The target is mitochondrial thioredoxin from Archelosauria, a small protein that reduces disulfide bonds. The binder is a nanobody that addresses a patch of loops and adjoining helices on its surface. Everything said here about binding, structures and outcomes alike, comes from computed predictions rather than measurements.

Target sequence: MAQRLVLRRFLSISPQKLSVPLVSILSKVSAAPCYPRSLVPLTQITVPASIRTFSTTPVCRATFNIQDGSDFQDRVVNSQKPVVVDFHAQWCGPCKILGPRLEKMVAKQQGKVLMAKVDIDDHTDLAIEYEVSAVPTVLAMKNGDVVDKFVGIKDEDQLEAFLKKLIGA

Starting nanobody: QVQLVESGGGLVQAGGSLRLSCGASGTTFIIFEMGWYRQASGKQRELVASITSDGKQKYADSVKGRFTISRDNAKNTVYLQMNSLKPEDTAVYYCKAVELGPDGSLFYWGQGTQVTVSS

Predicted starting complex, target first:
Amino acid sequence: MAQRLVLRRFLSISPQKLSVPLVSILSKVSAAPCYPRSLVPLTQITVPASIRTFSTTPVCRATFNIQDGSDFQDRVVNSQKPVVVDFHAQWCGPCKILGPRLEKMVAKQQGKVLMAKVDIDDHTDLAIEYEVSAVPTVLAMKNGDVVDKFVGIKDEDQLEAFLKKLIGA
Amino acid sequence: QVQLVESGGGLVQAGGSLRLSCGASGTTFIIFEMGWYRQASGKQRELVASITSDGKQKYADSVKGRFTISRDNAKNTVYLQMNSLKPEDTAVYYCKAVELGPDGSLFYWGQGTQVTVSS
Repeated sequence: MAQRLVLRRFLSISPQKLSVPLVSILSKVSAAPCYPRSLVPLTQITVPASIRTFSTTPVCRATFNIQDGSDFQDRVVNSQKPVVVDFHAQWCGPCKILGPRLEKMVAKQQGKVLMAKVDIDDHTDLAIEYEVSAVPTVLAMKNGDVVDKFVGIKDEDQLEAFLKKLIGA
Repeated sequence: QVQLVESGGGLVQAGGSLRLSCGASGTTFIIFEMGWYRQASGKQRELVASITSDGKQKYADSVKGRFTISRDNAKNTVYLQMNSLKPEDTAVYYCKAVELGPDGSLFYWGQGTQVTVSS
């Protein structure tokens, strides 16, 4: 189970080779949004010292791919900010249009809303749980609850309205 | 709209074989992909095998060499030949179909069929 603990036993491998070369300021915000992967221990965050500046953290957090169910729980269900959840698939042509468009519109909200991307082929359980039977499907989530939803492609004006409703609600 | 009818599940001894079938009906667009997923008790549903309308196959690593997926495009029917079954193959097996549409894509699930492999 805690494969990390077991691996620790067997691997003392070139650990932290990553984190050592750089001034690891990273750890202070490691519990933070910029580390979407649960597989990265706090000490293995490879953030260049230059990122130490206060610059782009919100951009880094705005859009992320869901890695597993605990990732979804932590970053979407337990989020302190509203989250739009983009259910998509690699074989879905319309998804390739909507995804970048939605990312662009989310970025304009300057960190007031986050975007989680869920590949339905990698996360069939999430698609089932949220009753997603079409792609693209976007859920608006706030405080762990689905508060709005749409299916199919939307233009920028429609997406802006969708996001502002979520943020203002 | 699209309905998936599954058959072929049951109880079998380890080392045995089963063949699952799933037919899709009620389609108005192209069924791009059909496949089989399974869900063991307490676990997430996982891909077992899938096949596209042009014959591209995918298999989970755990079943490669033992399971074979095939498809009859005229009947929109997918088959899963399961050989050398192991107790860890015990699960509910679900059929999935992906229907391509003009503005998006729909996917459908069957009701599932139980496969139980006794040791």

Residues are numbered sequentially along each chain, without an antibody numbering scheme. The site includes the target's Trp91, a loop bearing Ile120 and Asp121, a helix with Thr124, Asp125 and Ile128, and a loop from Val132 to Pro136. The nanobody meets it mainly through CDR3, helped by CDR1 and the framework. Each variant adds one mutation to the template, the best design so far, and is compared with it.

## Variant 1: Ser105Val

Ser105Val, in CDR3, comes out behind in the prediction. The serine rests against the target's Trp91 and forms a backbone hydrogen bond with its Val135. With valine, no reliable binding arrangement emerges. A branched side chain may be hard to fit where the two backbones approach so closely. Serine stays.

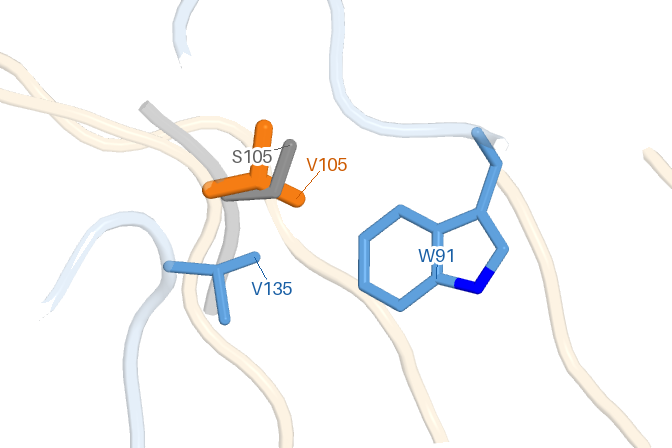
Ser105Val with the target's Trp91 and Val135; in the close-ups, the old side chain is gray, the new one orange and target residues blue. Here and below, any dashes link polar atoms that lie close in one sampled model; some don't hold up in repeat predictions, and the text doesn't count them.

## Variant 2: Asp103Phe

Asp103Phe, also in CDR3, leaves predicted affinity about the same. The aspartate only grazes the target's Pro94 and Gly152, whereas phenylalanine lies against Ile153 and makes a backbone hydrogen bond to it. However, the nanobody shifts: its Phe32 and Ser105 lose their packing with the target's Trp91, and its Trp109 with Ile128. Gains and losses may cancel, and the template is unchanged.

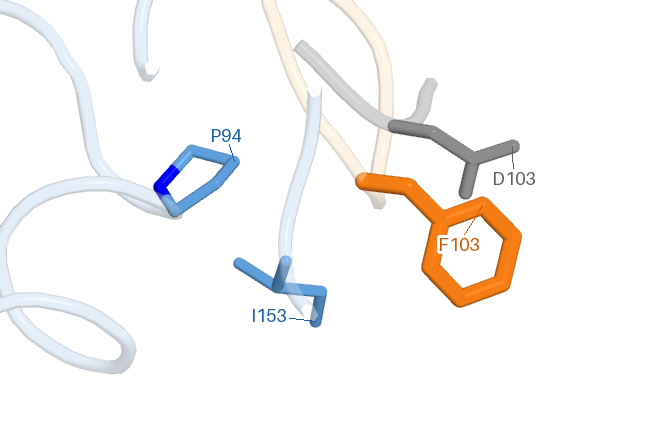
Asp103Phe with the target's Pro94 and Ile153.

## Variant 3: Phe32Trp

With Phe32Trp in CDR1, predicted affinity increases. Both side chains sit against the target's Trp91, so the partner is the same. The larger indole probably covers more of that ring, burying more nonpolar surface. This variant becomes the template.

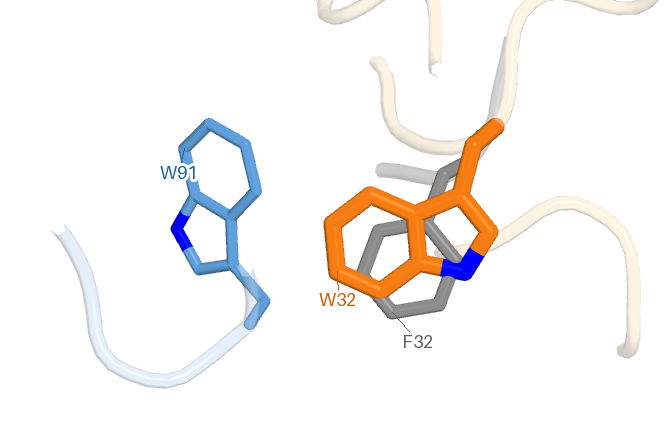
Phe32Trp with the target's Trp91.

## Variant 4: Trp32Leu

Trp32Leu comes out far behind in the prediction. Where tryptophan meets the target's Trp91, leucine leaves the complex without a dependable modelled structure. Leucine is hydrophobic too, but smaller and not flat, which suggests that this contact needs a broad ring face. Trp32 is kept.

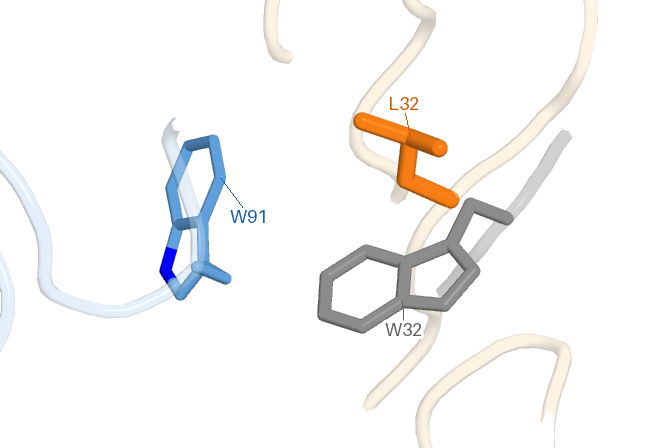
Trp32Leu with the target's Trp91.

## Variant 5: Phe107His

Predicted affinity decreases sharply with Phe107His in CDR3. In the template, phenylalanine nestles among the target's Ile120, Val132, Ser133, Ala134 and Val135, and shares a backbone hydrogen bond with Ser133. The histidine variant cannot be placed with confidence. Burying a polar ring in this largely nonpolar patch is probably costly, and the mutation is dropped.

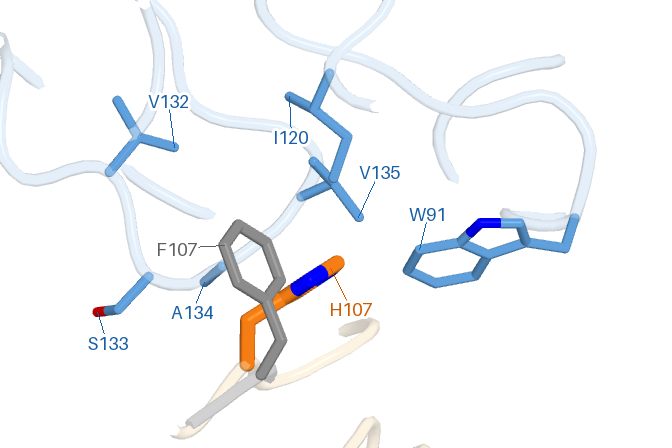
Phe107His, laid onto the earlier design's pose, with the target's Trp91, Ile120 and Val132 to Val135.

## Variant 6: Asp103Ser

Asp103Ser comes out level in the prediction. In the current template, Asp103 has a backbone hydrogen bond to the target's Ile153, and serine preserves it. Such a bond uses no side-chain atoms, which may be why removing the charge matters little. The template stands.

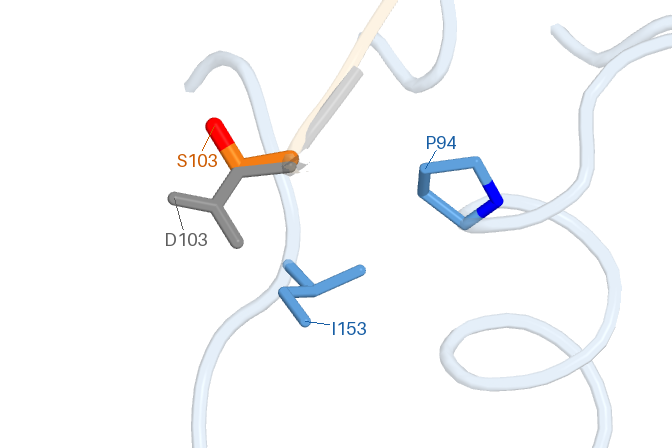
Asp103Ser with the target's Pro94 and Ile153.

## Variant 7: Trp32Tyr

For Trp32Tyr, predicted affinity decreases. Tyrosine still contacts the target's Trp91 but, like the original phenylalanine, offers only a single ring. The results at this position are consistent with a preference for the largest aromatic surface, and tryptophan remains.

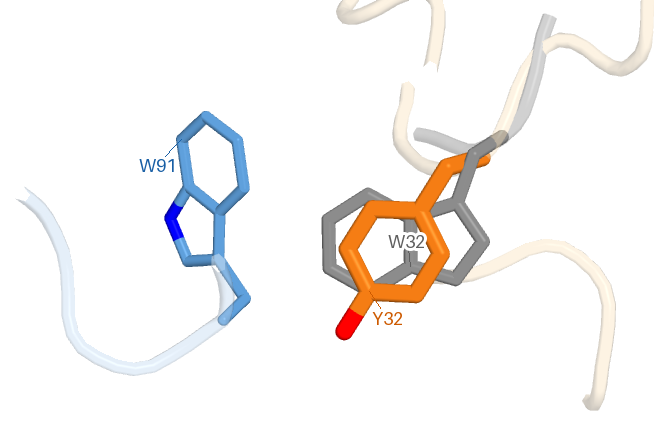
Trp32Tyr with the target's Trp91.

## Variant 8: Val98Ile

Val98Ile, in CDR3, makes no clear difference to predicted affinity. Both residues lean on the target's Trp91. Isoleucine keeps valine's branch at the beta carbon, next to the backbone, and its extra carbon seems to be accommodated without benefit. Valine stays.

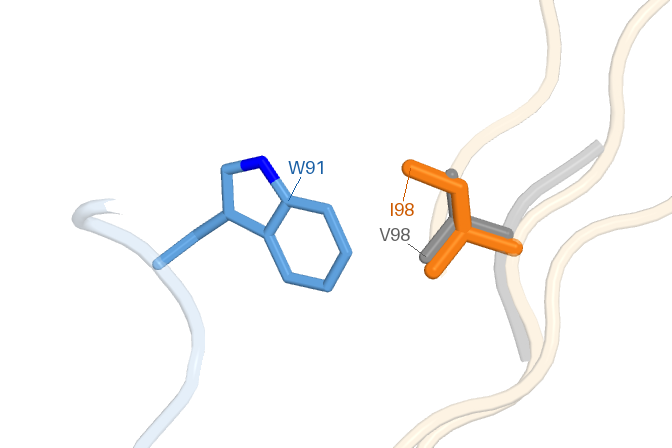
Val98Ile with the target's Trp91.

## Variant 9: Phe107Ile

Phe107Ile comes out far ahead in the prediction. Isoleucine retains the contacts with the target's Ile120, Ser133, Ala134 and Val135, along with the backbone hydrogen bond to Ser133. It gives up Val132, and the nanobody's Leu106 loosens against Ala134.

These contacts alone do not explain the gain. Possibly a compact, nonpolar side chain fits the patch better than either ring, while beta branching favors an extended backbone suited to pairing with the target. The template now carries Trp32 and Ile107.

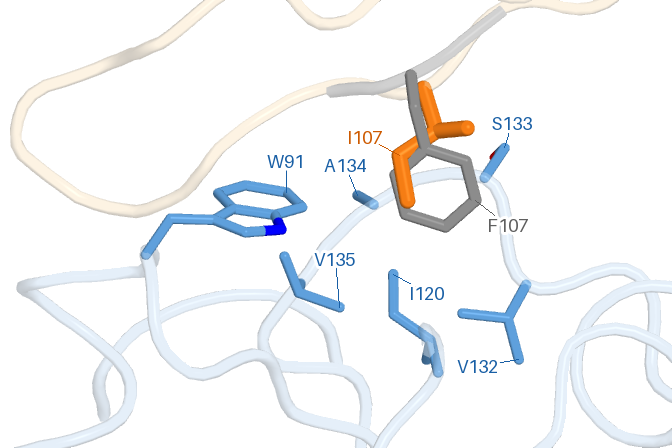
Phe107Ile with the target's Trp91, Ile120 and Val132 to Val135.

## Variant 10: Asp103Tyr

Predicted affinity holds about steady with Asp103Tyr. The backbone hydrogen bond to the target's Ile153 disappears, and tyrosine merely brushes Pro94, Pro136, Gly152 and Ile153. Since acidic, small and aromatic residues all fare alike, this position seems to contribute little. Aspartate is retained.

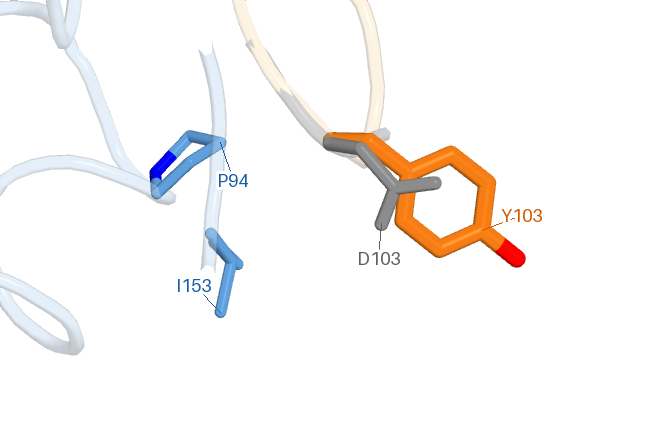
Asp103Tyr with the target's Pro94 and Ile153.

## Variant 11: Leu106His

Leu106His, in CDR3, falls behind in the prediction. Leucine only skims the target's Ser133 and Ala134, while histidine settles against Ala134. Closer contact is not necessarily better: partly burying a polar ring beside a methyl group may cost more than it returns. Leucine stays.

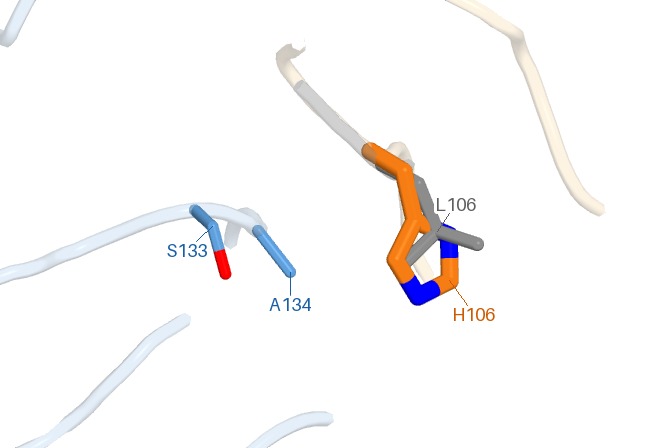
Leu106His with the target's Ser133 and Ala134.

## Variant 12: Thr52Arg

Thr52Arg, in CDR2, neither raises nor lowers predicted affinity appreciably. Threonine has no consistent contact with the target, and arginine just reaches Trp91. Arginine can interact favorably with an aromatic face, but this glancing approach appears too slight to help. It is not carried forward.

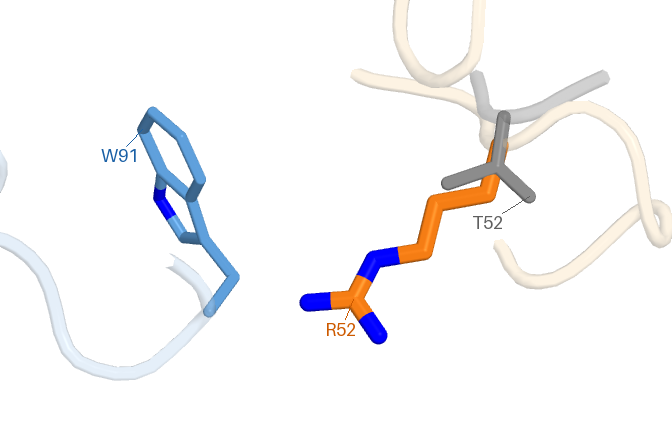
Thr52Arg with the target's Trp91.

## Variant 13: Val98Tyr

Val98Tyr brings a large decrease in predicted affinity. Valine sits against the target's Trp91, whereas the tyrosine variant yields no trustworthy docked structure. Room here is probably limited, so the aromatic bulk that suits position 32 does not suit this contact with the same target residue. Valine is kept.

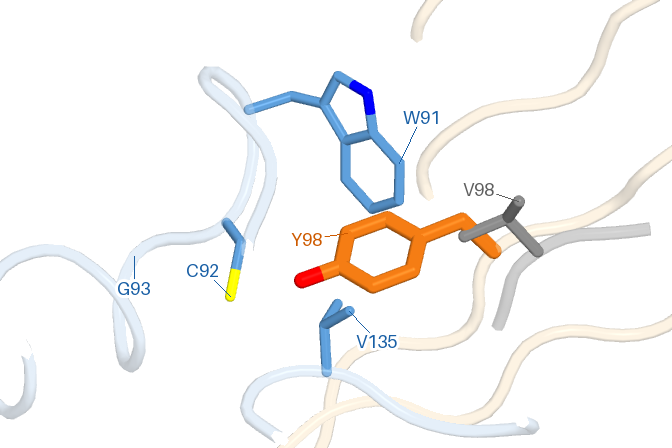
Val98Tyr with the target's Trp91, Cys92, Gly93 and Val135.

## Variant 14: Leu106Asp

In the prediction, Leu106Asp comes out far behind. Aspartate touches the target's Ser133 and Ala134 as lightly as leucine does, but the nanobody's Glu33 now lies near the target's Asp121, bringing negative charges together. That repulsion may contribute. Taken with the histidine result, the loss also suggests that position 106 prefers a nonpolar residue despite its light contact. The template is unchanged.

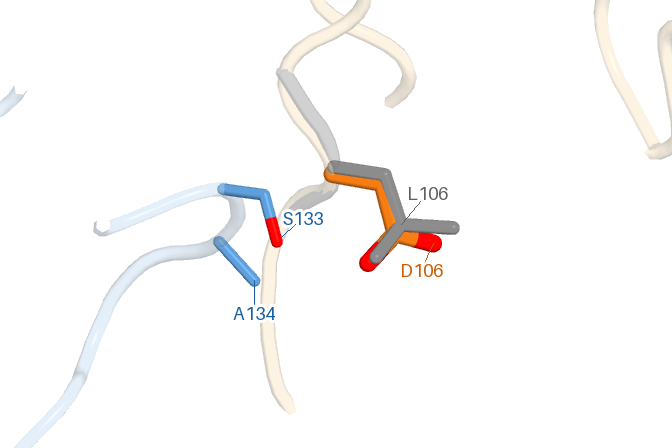
Leu106Asp with the target's Ser133 and Ala134.

## Variant 15: Val98Leu

Predicted affinity decreases steeply with Val98Leu. Valine's contact with the target's Trp91 gives way to a complex whose arrangement is uncertain. Leucine has the same atoms as the tolerated isoleucine but branches one carbon farther out, so shape appears to matter as well as size. Beta branching may support the loop or fit the space better, and valine remains.

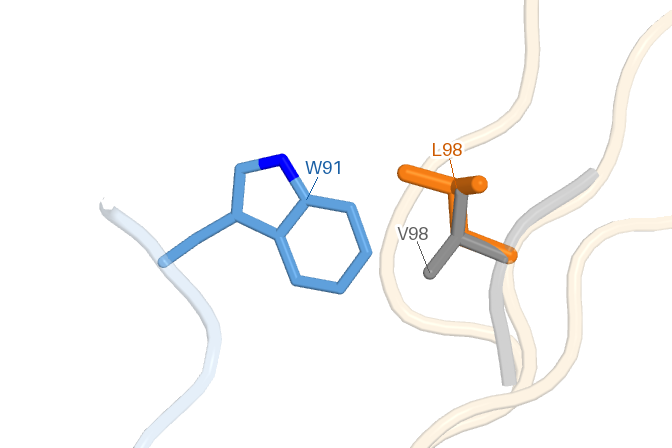
Val98Leu, laid onto the earlier design's pose, with the target's Trp91.

## Variant 16: Lys96Arg

Lys96Arg, in CDR3, comes out ahead in the prediction. Both residues form a salt bridge with the target's Asp121. Arginine's flat guanidinium group can offer a carboxylate paired hydrogen bonds, which may make the same bridge more favorable. This variant becomes the template.

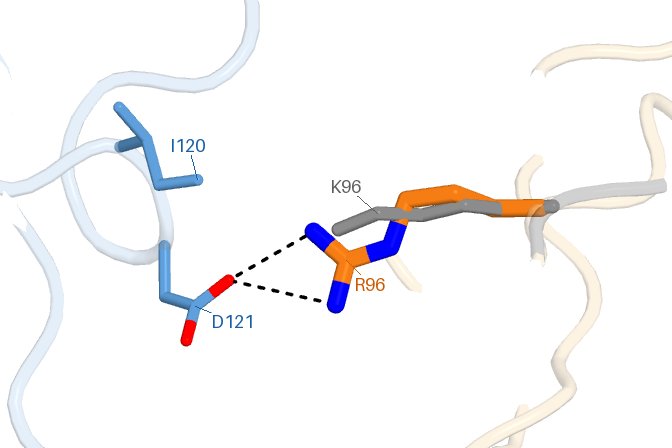
Lys96Arg with the target's Ile120 and Asp121.

## What the predictions favor

The best design combines Phe32Trp, Phe107Ile and Lys96Arg. It comes out far ahead of the starting nanobody in the prediction, and its interface is modelled with confidence.

Final sequence: QVQLVESGGGLVQAGGSLRLSCGASGTTFIIWEMGWYRQASGKQRELVASITSDGKQKYADSVKGRFTISRDNAKNTVYLQMNSLKPEDTAVYYCRAVELGPDGSLIYWGQGTQVTVSS

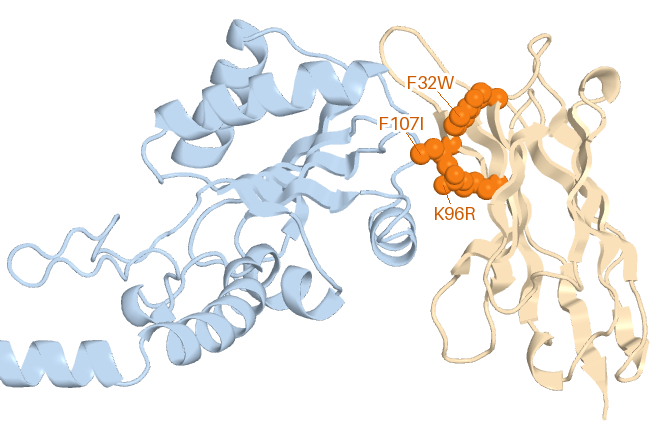
The whole final complex, with the target pale blue, the nanobody pale orange and side chains that differ from the start as orange spheres.

In the final model, the target's Trp91 is surrounded by the nanobody's Trp32, Val98, Leu100, Ser105 and Ile107. The predictions favor a large aromatic at 32, a beta-branched valine or isoleucine at 98, and serine over valine at 105. At 107 they favor isoleucine, which covers the nonpolar patch around the target's Ile120, Ala134 and Val135. The backbones of binder residues 105 and 107 hydrogen-bond to Val135 and Ser133, respectively, and leucine is preferred between them.

The target's Asp121 is best met by arginine at 96. On the target's helix, framework Tyr37 and Trp109 contact Thr124, Arg45 and Trp109 contact Ile128, and Gln44 hydrogen-bonds to Asp125, although these framework positions are untested by mutation.

Positions 103 and 52 tolerate the mutations tried without predicted gain. The predictions argue against smaller side chains at 32, leucine or tyrosine at 98, histidine at 107, and polar or acidic residues at 106.